The target is an Fe/B12 periplasmic-binding domain-containing protein from Nostocales, shown here as what may be one domain of it. The site spans strands, helices and loops, and mixes exposed aromatic side chains with polar and charged ones.

The target sequence: MDEYELRIENLKQALGDRRHQLLVSVATISSAYGIWAYGEKHPVGMVLNDIGFQRPLAQRGNFYYINNISEERLANIDGNVLFFLVHGNRRDREILEELQQRPLWRQLKAVQQNQVYFVDAGHWYSMDILAINAIIDDLFKYLVNAP

The starting binder, an antibody Fv: VH: QVQLQESGPGLVAPSQSLSITCTVSGFGFPFEFENWVRQPPGKGLEWLGMIDQYGMTYYNSALKSRLSISKDNSKSQVFLKMNSLHTDDTARYYCARSIDEGLDYWGQGTTVTVSS VL: DIVLTQSPASLSASVGETVTITCRASGNIKYRLAWYQQKQGKSPQLLVYYADDLADGVPSRFSGSGSGTQYSLKINSLQPDDFGSYYCQHFGLHQTFGGGTKLEIK

Predicted structure:
């Protein structure tokens, strides 16, 4: 069993049956490119599927991502857990702050349940093993080891 | 450090196809795109399209039917193909990398002449 | 698709002058506008992104401004090295360039 498989099995054991009850969304916002959500072909989506999480309907499918999601369709990024990728760009942070003031953001289940986790976009987007390990580390941090 | 270098055919006959290769640094940041831009002699810049690290492509809508952008990560190469060439397609062709909200890095460009 | 109307198409000026180049968009582009300088025989170089942010290494005599459909590039105290062509660009998933402004020495 390679290192990846071992880490996935450890996470599955730590979460137990919870992993089948968690509806896990991954999304982001860009000032240039709008709101994005990630599909099952993306490395992050593949990791989430290997663990056995549920995915929002709009994020199921053999694609890397959907982009330019309108505010009216913000329910497409909702789940009972939302990982929101944050970019270091000042403009992207400003747009995210504006989004968080919108009524539809505040109505998201993940927001109301305080289950939105802001994560480093640089770590979650890469296709290499270091990025995959960073994703797994964050999953342990937020879903297993949270105080 | 981003480094970009174009390689193309130089001279091509009308109605044939153009293929240009850009040798690129690997992608490492979200929203990084490899772009193609051309400039006819004495004229302005025209964006042709772009591709990301996953192979997702976006094209100039007026040229989309004649363009194909692809990549080979194992060779650190991005390819531009344009079909059905006209003499109007004579231009200097650039590859350029966008990391955020602008074309931050440009290659030197390669000149393609379409002439009968 | 967004159309950018850049003006003037050409401009003659002397060293030390201040010039302004404008770019008008066919619709609200919400600051998604970049400016490029292209010296003759060279590749373009990014000057300004997001309407008013200077790219690294760009002298402070360059400044961008604007909002909505109206954007400008201002060059204070022109230097000999500033002569060349300037382009605005709407940036996003579909991109367009303005027609360019050729800045010539008087």
């Amino acid at each position: 069993m390679d290192e990846y498989e071992l880490r996935i099995e450890n996470l599955k054991q730590a979460l137990g049956d919870r992993r089948h009850q968690l509806l896990v969304s991954v999304a982001t916002i860009s000032s240039a490119y709008g709101i994005w959500a990630y599909g099952e072909k993306h490395p992050v989506g593949m990791v989430l599927n290997d663990i056995g999480f549920q995915r929002p309907l709009a994020q199921r499918g053999n694609f890397y991502y959907i982009n330019n999601i309108s505010e009216e369709r913000l329910a497409n990024i909702d789940g009972n857990v939302l990982f929101f990728l944050v970019h270091g760009n000042r403009r992207d942070r400003e747009i995210l702050e504006e989004l968080q003031q919108r009524p539809l953001w505040r109505q998201l289940k993940a927001v109301q349940q305080n289950q939105v986790y802001f994560v480093d976009a640089g770590h979650w987007y890469s296709m290499d093993i270091l990025a995959i390990n960073a994703i797994i580390d964050d999953l342990f941090k937020y879903l297993v080891n949270a105080p | 450090q981003v480094q970009l270098q174009e390689s193309g055919p130089g001279l091509v006959a009308p109605s044939q196809s153009l293929s240009i290769t850009c040798t690129v640094s690997g992608f490492g940041f979200p929203f990084e795109f490899e772009n193609w831009v051309r400039q006819p002699p004495g004229k302005g810049l025209e964006w042709l399209g772009m591709i990301d690290q996953y192979g997702m492509t976006y094209y100039n809508s007026a040229l989309k039917s004649r363009l194909s952008i692809s990549k080979d990560n194992s060779k650190s190469q991005v390819f531009l193909k344009m079909n059905s060439l006209h003499t109007d397609d004579t231009a200097r062709y650039y590859c350029a990398r966008s990391i955020d909200e602008g074309l931050d890095y440009w290659g030197q460009g390669t000149t393609v002449t379409v002439s009968s | 698709d967004i159309v950018l109307t850049q003006s003037p198409a050409s401009l003659s000026a002397s060293v030390g002058e201040t010039v302004t180049i404008t770019c008008r968009a066919s619709g609200n582009i919400k600051y998604r506008l970049a400016w490029y300088q292209q010296k003759q025989g060279k590749s373009p170089q990014l000057l300004v992104y997001y309407a008013d942010d200077l790219a690294d290494g760009v002298p402070s005599r360059f400044s961008g401004s604007g909002s909505g459909t109206q954007y400008s590039l201002k060059i204070n105290s022109l230097q000999p090295d500033d002569f060349g062509s300037y382009y605005c660009q709407h940036f996003g998933l579909h991109q367009t360039f303005g027609g360019g402004t050729k800045l010539e020495i008087k």

Residues are numbered sequentially along each chain, not by an antibody scheme. Every structure and outcome here is a model prediction, and experiments might show something different.

At the start, heavy-chain P30, F31 and F33 in CDR-H1 lie against a largely aromatic patch that includes target Y33, W36, H87 and Y125. CDR-H2 reaches target H42, Y64, Y65 and N67, while light-chain D52 and D53 form salt bridges with target R91. Each step mutates the incumbent, the best design so far, and is compared with it.

If the starting design acquires heavy-chain F31Y + light-chain Y50R, which way does binding move? Downward, the prediction says. Heavy-chain F31 packs against target T28, S30, Y33, W36 and H87, and light-chain Y50 against target S31 and R91. The variant has no reliable pose, so its contacts are unknown. A new hydroxyl may fit poorly among the aromatics, or the arginine may repel target R91, but this step cannot separate the two. Neither mutation is kept.

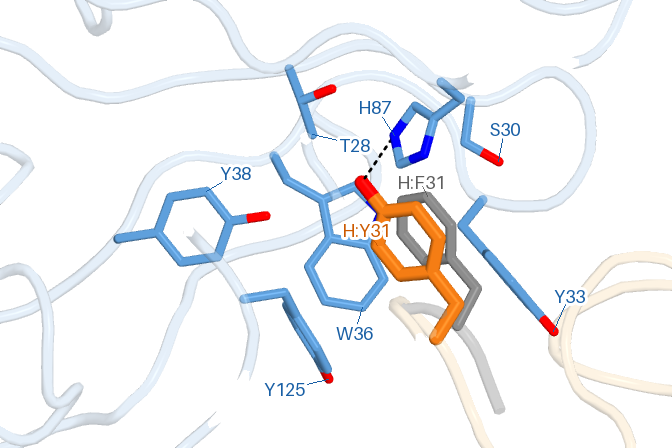
Heavy-chain F31Y, with the old side chain gray and the new one orange, among target residues in blue including Y33, W36 and H87. Throughout, dashed lines are the polar contacts of just the one model drawn; only those that persist from model to model count as bonds in the text.

What does heavy-chain Y58F + E101A do to recognition of the target? Predicted recognition improves. In CDR-H2, Y58 loses its hydrogen bonds to target Y65 and N67, which the phenylalanine only grazes. In CDR-H3, alanine gives up E101's hydrogen bond to target S31 and its packing on A32, but also removes a negative charge near target D92. Meanwhile heavy-chain D52 gains packing on target Y65, and light-chain Y50 a hydrogen bond to the backbone of target A32. Less repulsion may outweigh the lost bonds, though neither mutation can be credited alone. The pair becomes part of the incumbent.

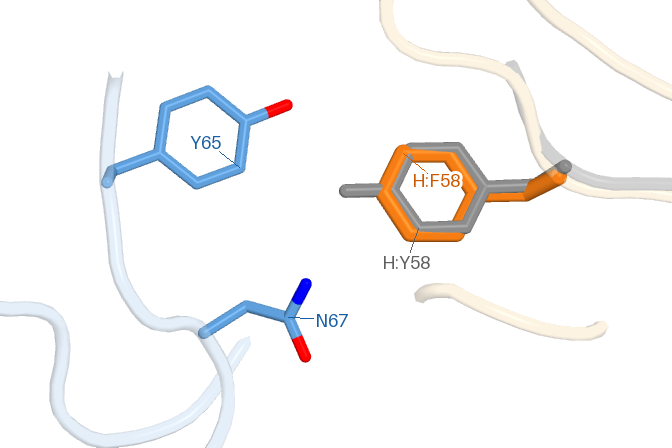
Heavy-chain Y58F beside target Y65 and N67.

Would the heavy-chain F29G variant bind better or worse than the incumbent? Neither; it is predicted to bind about the same. This CDR-H1 position only brushes target Y125, with or without its ring, so the side chain seems to contribute little. Light-chain Y50 loses a backbone hydrogen bond to target R91 at no evident cost. The incumbent stays.

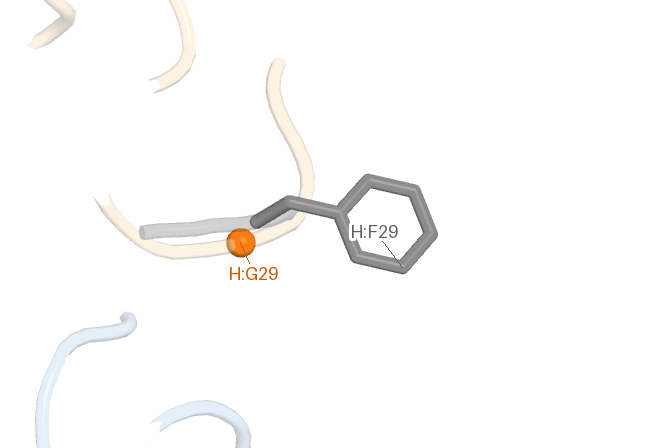
Heavy-chain F29G, with no target residue close enough to be drawn.

What follows from light-chain Y50M for target engagement? Probably weaker engagement. In the incumbent, this CDR-L2 tyrosine packs against target S31, A32, N89 and R91, and hydrogen-bonds to D92, to the backbone of A32 and, through its own backbone, to R91. Methionine keeps only the packing on S31 and R91. The polar surroundings appear to suit a ring with a hydroxyl, and new packing between heavy-chain M56 and target Y64 does not compensate. Tyrosine stays.

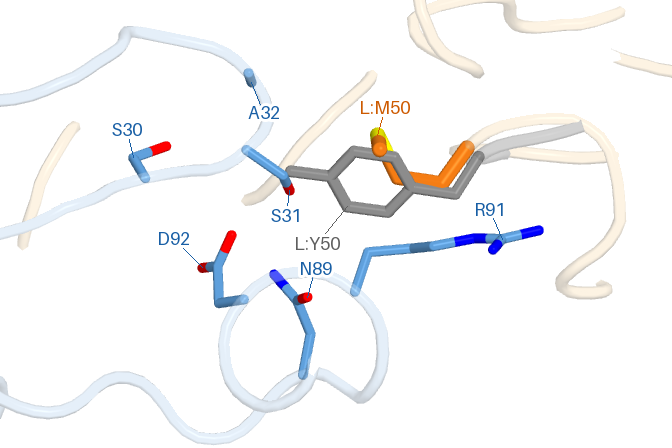
Light-chain Y50M near target S31, A32, N89, R91 and D92.

Does heavy-chain F31H + Q53I hurt binding? Yes, predicted binding falls sharply. No dependable pose emerges. Q53 in CDR-H2 only skims target Y125 and M127, whereas F31 nestles in the aromatic patch. A smaller, more polar ring at 31 is therefore the likelier culprit, although the isoleucine could contribute. Both are dropped.

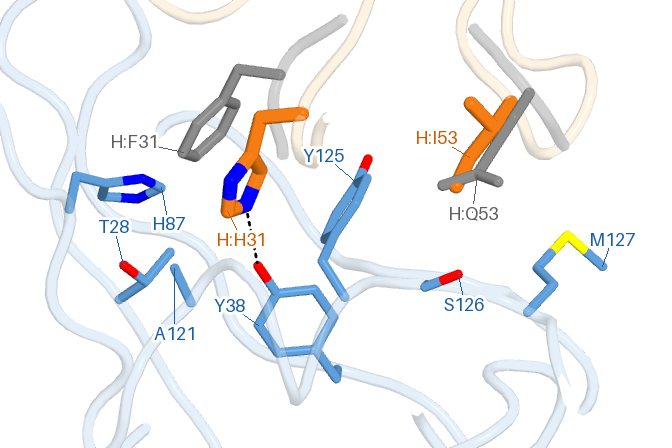
Heavy-chain F31H + Q53I, with target residues including T28, H87, Y125 and M127.

Does heavy-chain F33T + M56I reduce affinity? Yes, predicted affinity drops a long way. In the incumbent, F33 packs against target Y33 and M56 in CDR-H2 against target Y65. The variant cannot be placed with confidence. Threonine removes a ring-to-ring contact and isoleucine adds branching close to the backbone, and either might disturb the fit. The incumbent is unchanged.

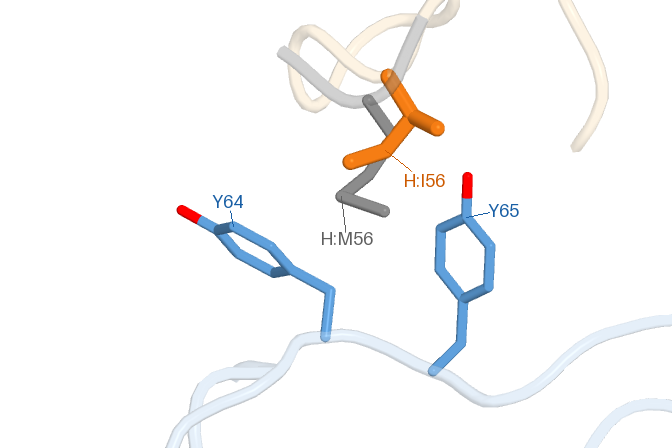
Heavy-chain M56I next to target Y64 and Y65.

Suppose the incumbent takes on heavy-chain Y54N + light-chain G92E: where does binding go? Steeply downward, most likely. Heavy-chain Y54 packs against target H42, P43, Y64, Y125 and M127, and hydrogen-bonds to H42 and the backbone of Y125. Asparagine contacts target Y64 and hydrogen-bonds to Y65, but no longer reaches the rest. Light-chain position 92 in CDR-L3 only grazes target A32 and Y33 before and after, so the lost tyrosine is the more plausible cause. Neither mutation is carried forward.

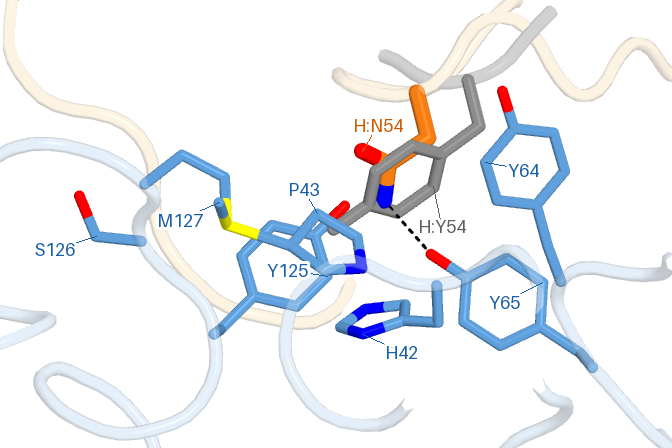
Heavy-chain Y54N among target H42, P43, Y64, Y65, Y125 and M127.

How does heavy-chain P30W + F33L + Y54A + light-chain D53K affect recognition? Predicted recognition suffers badly. The mutations put a bulky ring where P30 meets target H87, A121, G122 and Y125, and remove the rings at heavy-chain 33 and 54. They also reverse the charge of light-chain D53, which in the incumbent pairs with target R90. With so many changes and no trustworthy pose, the blame cannot be divided. All are discarded.

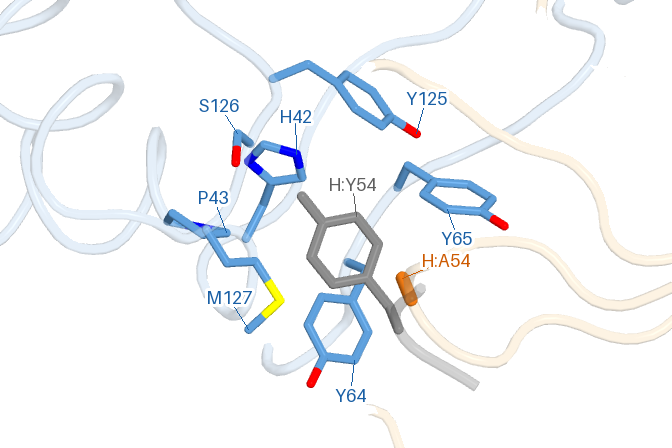
Heavy-chain Y54A, laid onto the earlier design's pose, with target residues including H42, Y64 and Y125.

Is the heavy-chain D52N variant a better or worse binder than the incumbent? Far worse, by prediction. D52 in CDR-H2 hydrogen-bonds to target Y65 and packs against it. Asparagine is nearly the same size, yet no convincing pose is found. A carboxylate is a stronger hydrogen-bond acceptor than an amide, which may matter for holding the tyrosine or for shaping the loop. Aspartate stays.

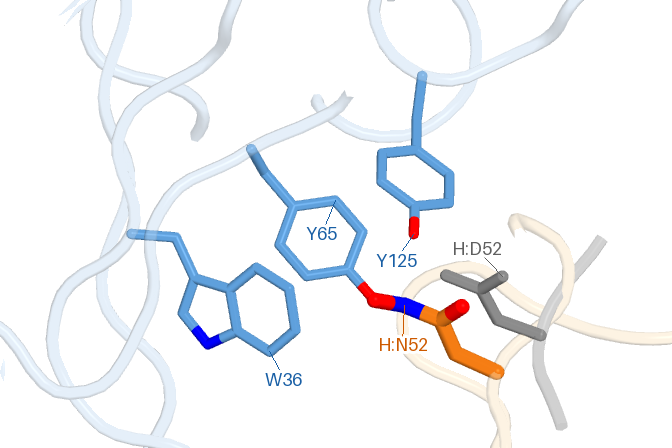
Heavy-chain D52N with target W36, Y65 and Y125.

What should we expect of heavy-chain P30F + M56L for engagement? Probably much weaker engagement. Phenylalanine keeps proline's contacts with target H87, A121 and Y125 but loses G122, and neighbouring heavy-chain F31 loses target T28. Leucine packs on target Y65 as methionine does. These small shifts hardly explain so large a drop, though replacing a rigid proline may unsettle CDR-H1. Neither is kept.

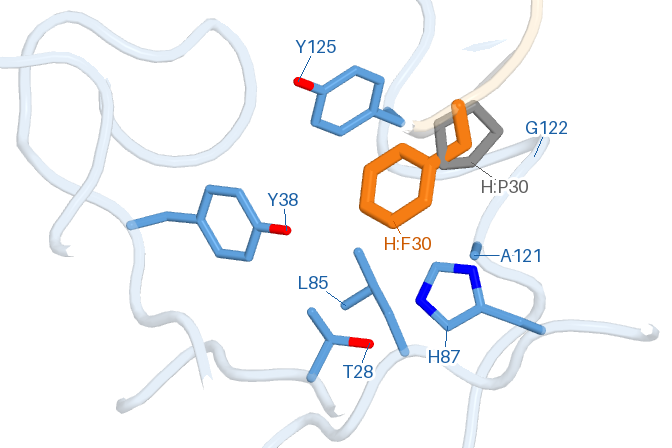
Heavy-chain P30F near target H87, A121, G122 and Y125.

Does heavy-chain M56G hurt binding? No, it is predicted to help. Glycine gives up methionine's packing and only brushes target Y65, and light-chain Y50 loses its hydrogen bond to target D92. The contacts do not explain the gain. Perhaps CDR-H2 benefits from extra room or backbone freedom, which would fit the poor showing of the variants with isoleucine or leucine here. M56G joins the incumbent.

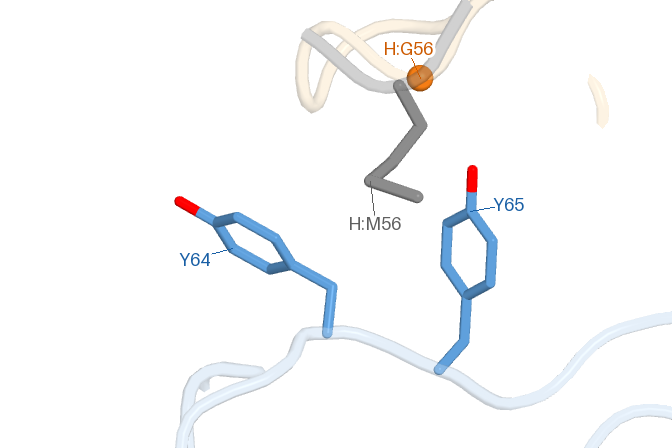
Heavy-chain M56G beside target Y64 and Y65.

Does heavy-chain P30F + Q53L + G56L + D104E lower affinity? Yes, computed affinity decreases greatly. Yet contacts are gained: F30 adds target T28 and Y38 while losing G122, L53 packs on target M127, and L56 on target Y65. Heavy-chain Y54 also picks up target P43, and light-chain Y50 regains its bond to target D92. Heavy-chain position 104 makes no lasting contact either way. More contact need not mean a better fit, and P30F with leucine at 56 has now fared poorly twice, without either being isolated. The incumbent holds.

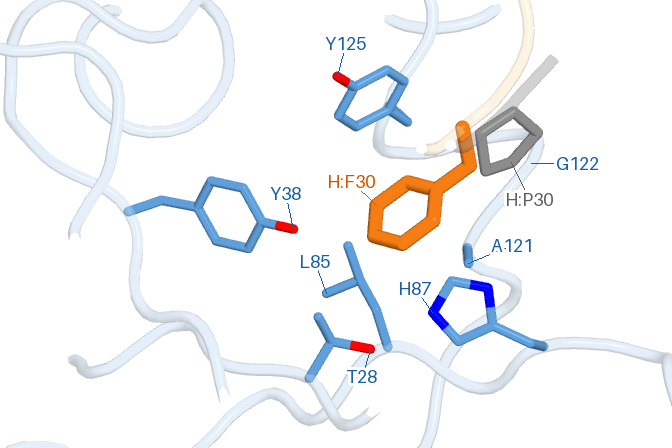
Heavy-chain P30F with target residues including T28, Y38, H87 and Y125.

If the incumbent gains heavy-chain G28S + F29G + D100N + light-chain H94S, which way does binding shift? Upward, most likely. Heavy-chain 28 and light-chain 94 have no stable target contact before or after, and G29 merely grazes target Y125. In CDR-H3, D100N gives up a hydrogen bond and packing with target N89 but removes another negative charge near target D92. Light-chain Y50 recovers its bond to D92 and packs on target A32, while light-chain F91 moves from target A32 to Y33. Charge relief is a plausible reason, echoing E101A, but is not tested alone. All four mutations are carried forward.

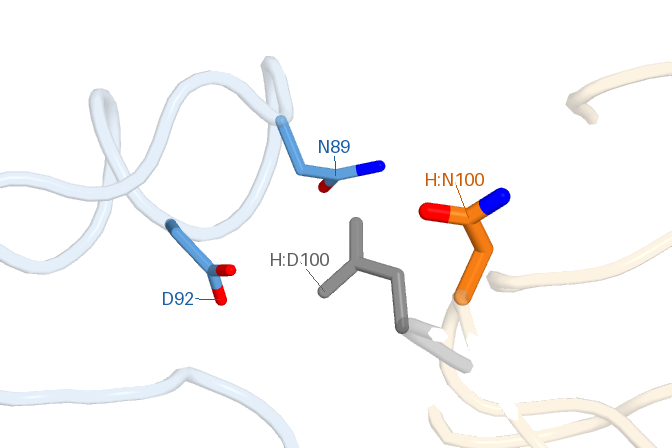
Heavy-chain D100N near target N89 and D92.

What does heavy-chain F33I mean for recognition? Predicted recognition is much poorer. F33 packs against target Y33, and with isoleucine there is no reliable pose. Since this is the only mutation, hydrophobicity alone appears insufficient here. The flat aromatic ring probably matters, consistent with the earlier threonine and leucine variants. Phenylalanine stays.

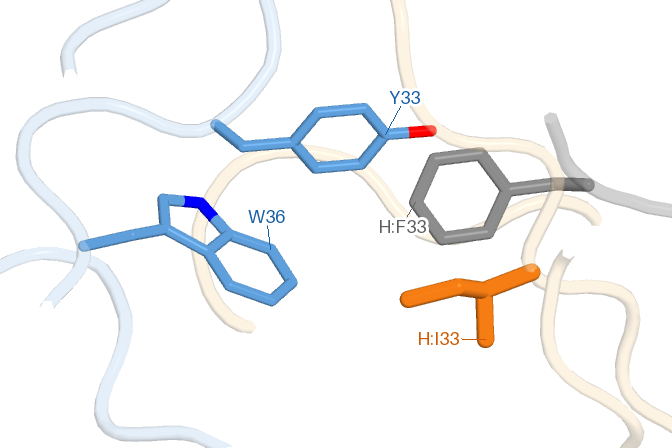
Heavy-chain F33I beside target Y33 and W36.

The best design overall carries heavy-chain G28S + F29G + M56G + Y58F + D100N + E101A and light-chain H94S. It is predicted to bind far better than the start, with a confidently modelled interface.

Its sequence: VH: QVQLQESGPGLVAPSQSLSITCTVSGFSGPFEFENWVRQPPGKGLEWLGMIDQYGGTFYNSALKSRLSISKDNSKSQVFLKMNSLHTDDTARYYCARSINAGLDYWGQGTTVTVSS VL: DIVLTQSPASLSASVGETVTITCRASGNIKYRLAWYQQKQGKSPQLLVYYADDLADGVPSRFSGSGSGTQYSLKINSLQPDDFGSYYCQHFGLSQTFGGGTKLEIK

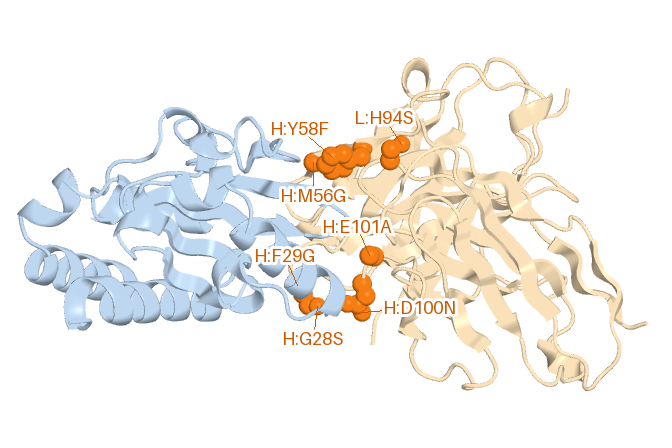
The whole final complex, with the target pale blue, the binder pale orange and side chains that differ from the start as orange spheres.

The predictions favor an aromatic core on the heavy chain: F31 among target Y33, W36 and H87, F33 against target Y33, and Y54 reaching from target H42 to Y125. They also favor compact P30, aspartate at 52 for target Y65, and glycine at 56. The clearest evidence is for F33, D52 and G56, each tested by a single mutation.

On the light chain, they favor tyrosine at 50, where it can both pack and hydrogen-bond around target A32, R91 and D92. In the best design, light-chain D52 and D53 offer negative charge to target R90 and R91, K30 pairs with target E98, and L93 packs against target Y33 and W36, though none of these is tested alone.

The changes that fare poorly are replacing the core rings, neutralising heavy-chain D52 and, less certainly, adding bulk at heavy-chain 30 or 56. Near target D92, the predictions lean toward neutral side chains at heavy-chain 100 and 101, even at the price of hydrogen bonds.